# Mutations in a minibinder against a bacterial DUF3052 domain-containing protein

Target sequence: MSPLFKKLNCKEEGFLIVLNAPDNFAPYLEGLERAAEIANSLSTAPEVTWLLAFVTQPDEIATIAHQLSSRLAGDPTLWFVYPKKSSKKYDSEITRDHGWAPLGALNLKPVRQVAVDEDWSALRFRRVEHIKSMKRRSSMRISPEGKKREG

Starting binder: GEEELEEFEEVYEILFYLPMMPEASGPEDLKEFAAILDEFLRMLGPEARRRVEAAGEEFIRQLEAGEPIKEAKDALLDAMEKADEQMVAYFLQ

All structures and effects were computed from models of the interface, not measured by experiment.

## E7K, F16L and E39F

The E7K/F16L/E39F mutant was predicted to bind far less strongly than the starting design, which remained the incumbent. In binder helix 1, F16 had rested against target P110, V111, R112, Q113 and L123, whereas the smaller leucine missed Q113 and L123. E39F removed a salt bridge from helix 2 to target R137, and binder position 7 made no lasting contact either way. The binder also shifted, and both losses may have contributed.

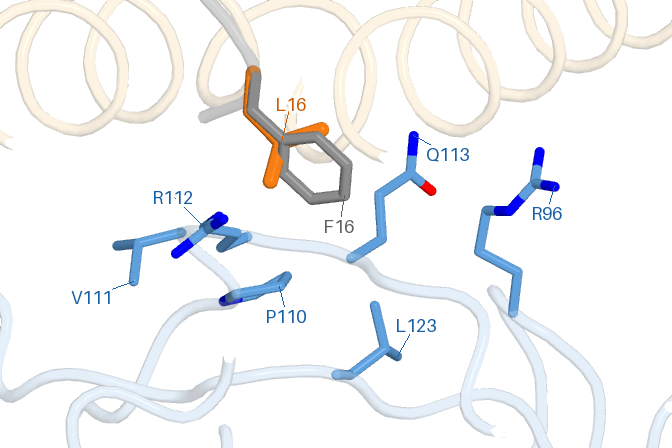
F16L beside target P110, V111, R112, Q113 and L123, with the old side chain gray, the new one orange and target residues blue. Throughout, dashed lines are the polar contacts of just the one model drawn; the description keeps to bonds found in a majority of the models.

## E9R, Y12R and K73V

The computed effect of E9R/Y12R/K73V was to reduce binding sharply. Binder E9 had formed a salt bridge with target R112, and binder Y12 had leaned on the same residue. Both became arginines, probably inviting repulsion. K73V also removed a salt bridge from helix 4 to target D97, and the binder changed position.

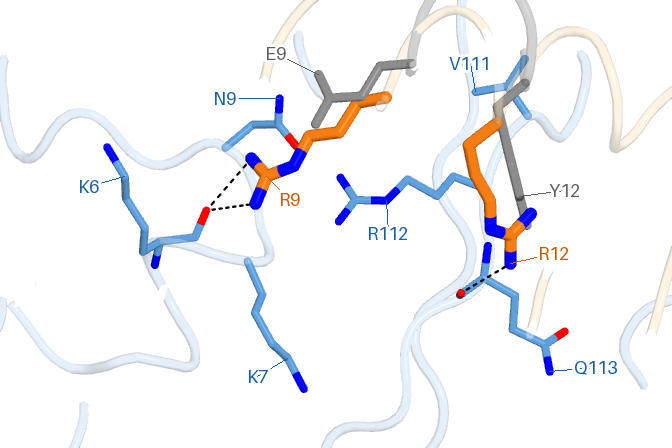
E9R and Y12R near target K6, K7 and R112.

## E10S and I14A

Following E10S and I14A, the binder was expected to bind about as tightly as the incumbent, which was kept. Serine gave up the glutamate's salt bridges to target K132 and R137, while alanine still touched K132 as isoleucine had. Neither original helix 1 side chain seemed essential.

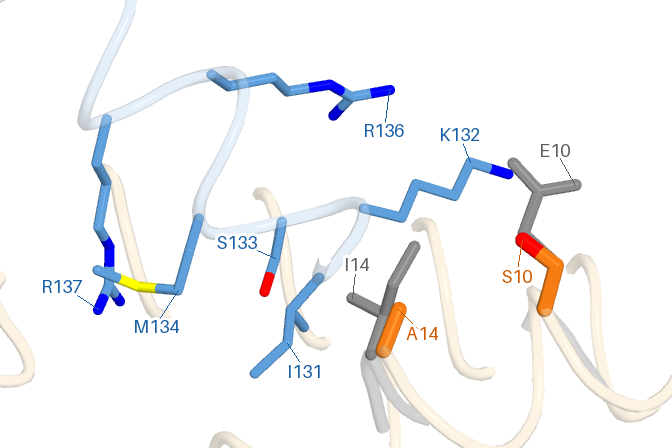
E10S and I14A near target K132, S133 and R137.

## E10W, E13I and F16Y

With E10W, E13I and F16Y made, predicted binding was severely compromised. Binder E13 had paired with target R124 and R126, so together with E10W, the change stripped two acids from a helix facing basic residues. F16Y added a hydroxyl to a well-packed ring. No reliable placement of the binder emerged, leaving the cause unresolved.

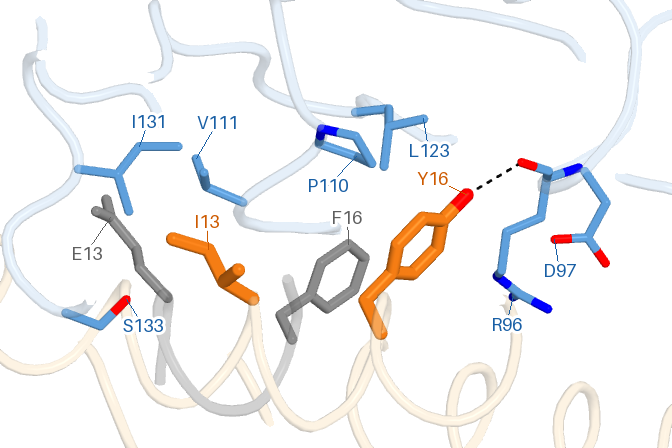
F16Y and E13I with target P110, V111, L123 and I131.

## E32N and L77Q

The E32N/L77Q mutant was predicted to bind less strongly than the incumbent. In helix 2, binder N32 kept the contact with target M134 and added a hydrogen bond to target R141. In helix 4, binder Q77 lay against target R96, as leucine had, and also hydrogen-bonded to it. These gains did not explain the decline, although partly burying a polar amide may have cost more than its bond returned.

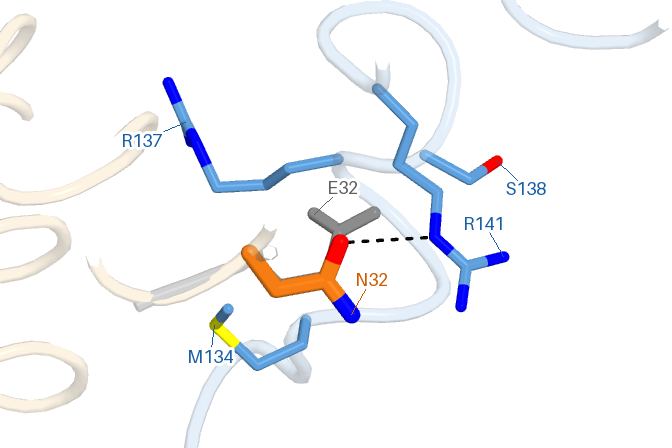
E32N near target M134 and R141.

## E9Q and A24P

The modelled effect of E9Q/A24P was to improve binding, and this mutant became the incumbent. Binder Q9 lost the salt bridge to target R112 and only grazed target N9 and R112. Binder position 24, in a loop, had no stable contact before or after, and nearby M21 let go of target K109. The contacts did not account for the gain. Proline may have stiffened the loop, but neither mutation was tested alone.

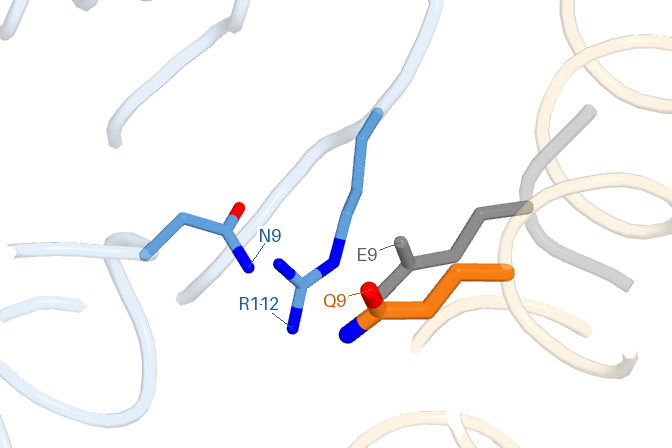
E9Q beside target N9 and R112.

## L18M, Q86E and F91L

After L18M, Q86E and F91L, the binder was expected to hold the target about as tightly as the incumbent, and the mutations were not kept. None of these positions in helices 1 and 4 engaged the target consistently with either side chain.

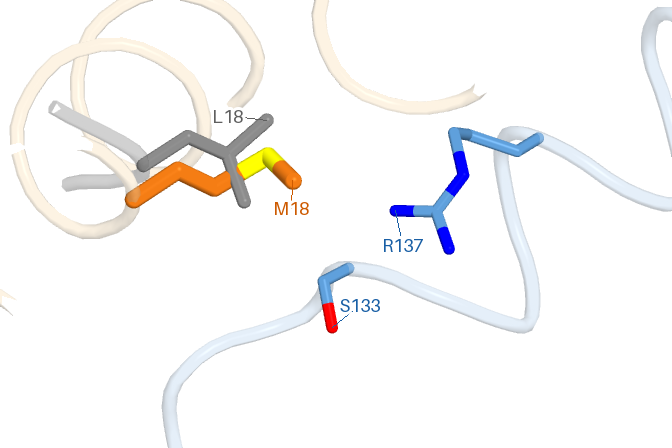
L18M with target S133 and R137.

## E13L and I14L

Making E13L and I14L left predicted binding essentially untouched, so the incumbent stayed. Binder L13 lost the salt bridges to target R124 and R126 but lay against target V111, R112 and M134. Binder position 14 moved from target K132 and S133 to M134 and K135. New nonpolar contact may have offset the lost charge pairs.

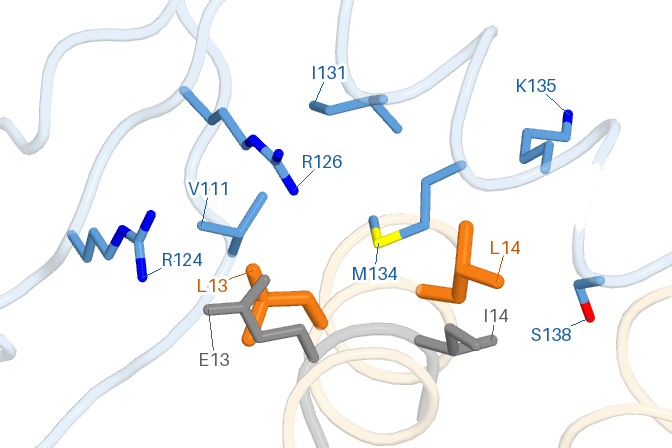
E13L and I14L among target V111, R124, R126, M134 and K135.

## E13Q and D84Q

The E13Q/D84Q mutant was predicted to bind far less strongly, and could not be placed on the target with confidence. The mutations neutralized the partners of target R124 and R126 (binder E13) and target R112 (binder D84, in helix 4). The earlier tolerance of E13L cast suspicion on D84Q, but glutamine at position 13 might simply have lacked leucine's compensating packing.

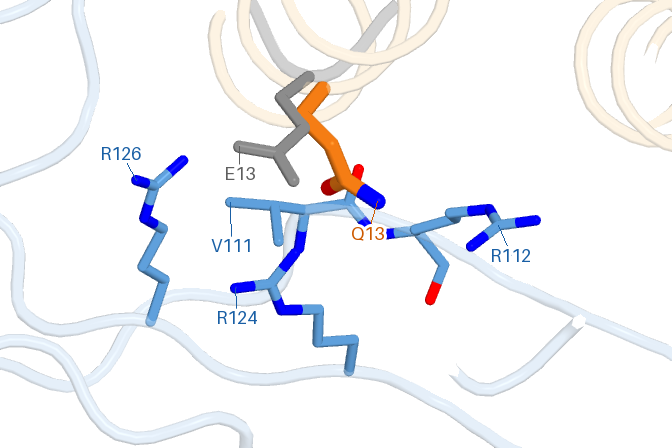
E13Q laid onto the incumbent's pose, near target V111, R124 and R126.

## Y12K, I14V and I36L

What Y12K/I14V/I36L did to computed binding was reduce it greatly. Lysine replaced the tyrosine's packing against target R112 with a nearby positive charge, a plausible source of repulsion. Binder V14 kept target S133 but lost K132. In helix 2, binder L36 brushed target R136, where isoleucine had made no regular contact.

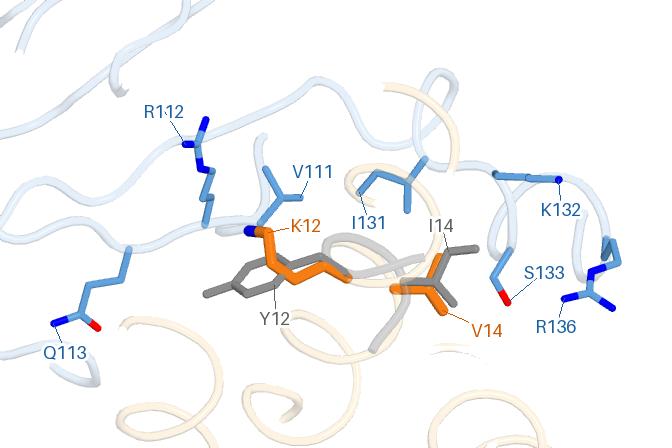
Y12K and I14V near target R112, K132 and S133.

## E10I, I14V and L18V

Following E10I, I14V and L18V, the binder was expected to bind much less tightly. Binder I10 still touched target K132 but could not form the salt bridge, binder V14 again reached only target S133, and position 18 stayed out of contact. Since E10S/I14A had been tolerated, lost charge alone seemed insufficient. The β-branched replacements, which suit helices poorly, may have weakened helix 1.

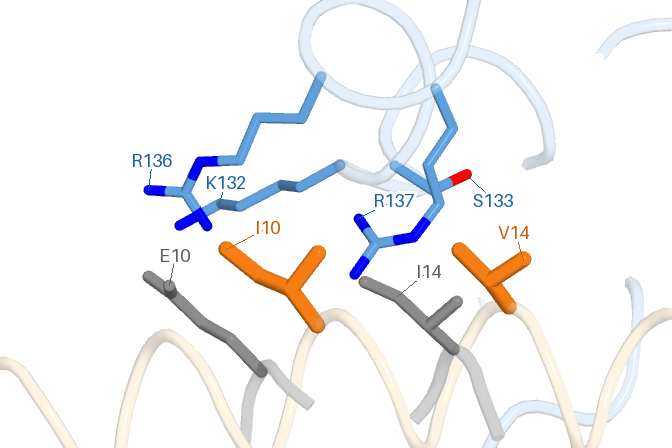
E10I and I14V beside target K132 and S133.

## Y12G, P19A and Q62R

With Y12G, P19A and Q62R made, predicted binding improved, giving a new incumbent. Glycine gave up the ring's contact with target R112 and only skimmed target V111, while binder Y17 gained contact with target V128. Binder positions 19 (helix 1) and 62 (helix 3) had no persistent contacts before or after. Removing a helical proline may have helped helix 1 settle, but no mutation could be credited individually.

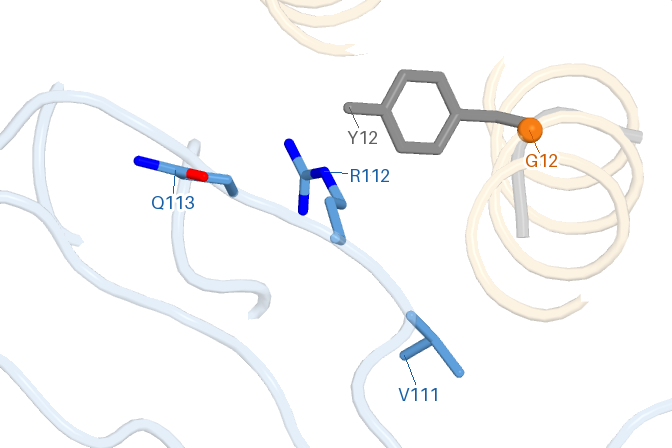
Y12G beside target V111, R112 and Q113.

## Q9L, G12Y and F16Y

The Q9L/G12Y/F16Y mutant was predicted to bind about as strongly as the incumbent and was not adopted. Leucine traded the hydrogen bond that binder Q9 now made to target N9 for packing against target R112, which the restored binder Y12 also touched. Although the binder shifted, its Y16 kept all of phenylalanine's partners, suggesting that either ring fitted there.

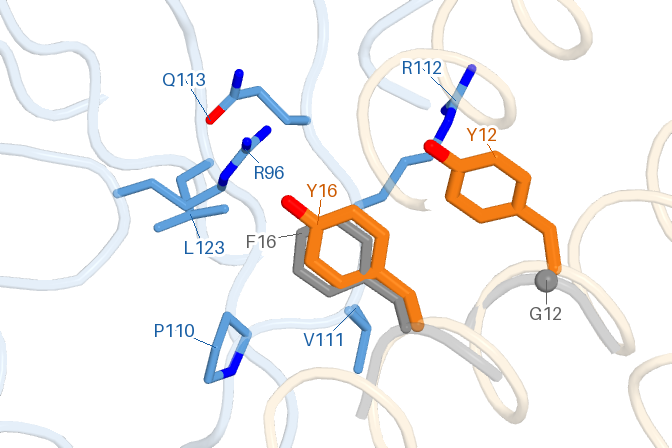
F16Y and G12Y with target P110, V111, R112, Q113 and L123.

## L77F and E81D

The computed effect of L77F/E81D was a large loss of binding. In helix 4, binder L77 had lain against target R96, while binder E81 had touched target Q113 and hydrogen-bonded to the backbone of target A115. Phenylalanine may have been too bulky or aspartate too short, but there was no trustworthy bound structure to tell which.

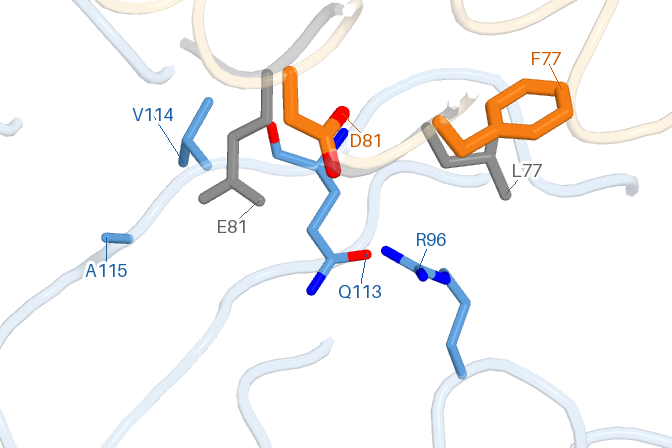
L77F and E81D laid onto the incumbent's pose, near target R96, Q113 and A115.

## A35G and E85N

After A35G and E85N, the binder was expected to bind far less tightly than the incumbent. Binder position 85, in helix 4, exchanged a glancing contact with target K7 for equally faint ones with target V114 and A115. Position 35 had no stable contact either way, though glycine may have loosened helix 2. The binder shifted, and despite some new contacts, its I14 and Y17 lost target K132 and V128, respectively.

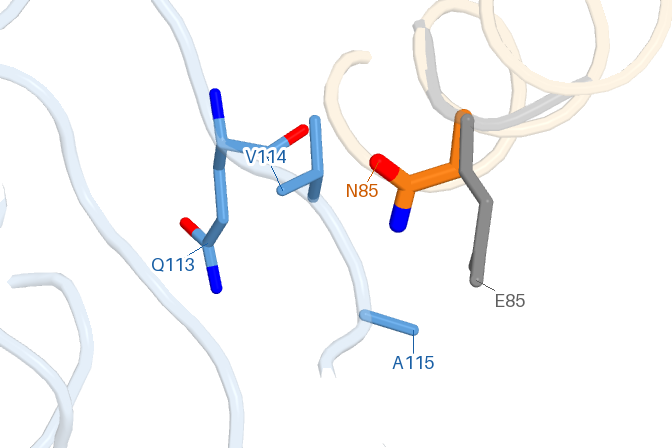
E85N near target Q113, V114 and A115, with the old binder laid onto the new pose.

## The design with E9Q, Y12G, P19A, A24P and Q62R

The best design carried these five mutations. Its interface was modelled with confidence, and it was predicted to bind far better than the start.

Final binder: GEEELEEFQEVGEILFYLAMMPEPSGPEDLKEFAAILDEFLRMLGPEARRRVEAAGEEFIRRLEAGEPIKEAKDALLDAMEKADEQMVAYFLQ

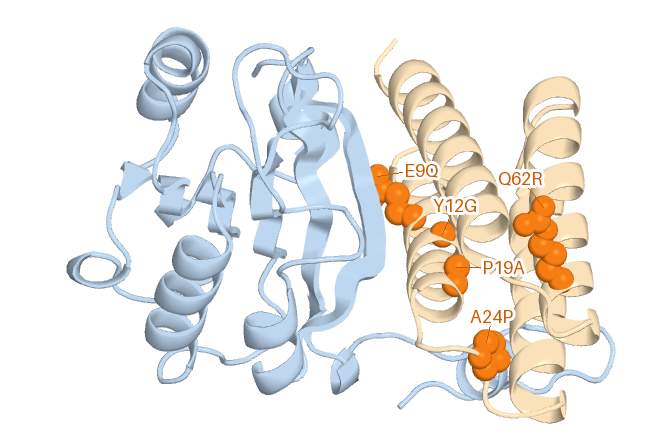
The final complex, with the target pale blue, the binder pale orange and side chains that differ from the start as orange spheres.

The predictions favored a nonpolar center surrounded largely by acids, suiting a target surface rich in arginine and lysine. Binder helix 1 supplied an aromatic ring at position 16 against target P110 to Q113 and L123, supported by binder Y17 and M20. Position 13 accepted glutamate or, alongside I14L, leucine. Helix 4 supplied L77 against target R96 and the long E81 side chain reaching target A115. The retained salt bridges joined binder D74 and D78 to target R96, binder D84 to target R112, binder E39 to target R137, and binder K70 and K73 to target D97.

Although mutations were only tested in groups, the predictions disfavored positive charge at binder positions 9 and 12, leucine at 16, polar or bulkier residues at 77, a shorter acid at 81, loss of the acid at 84 and extra β-branching in helix 1. Both gains paired a lighter contact with target R112 with a proline change outside the contact surface, suggesting that the predictions rewarded backbone shape as well as direct contacts.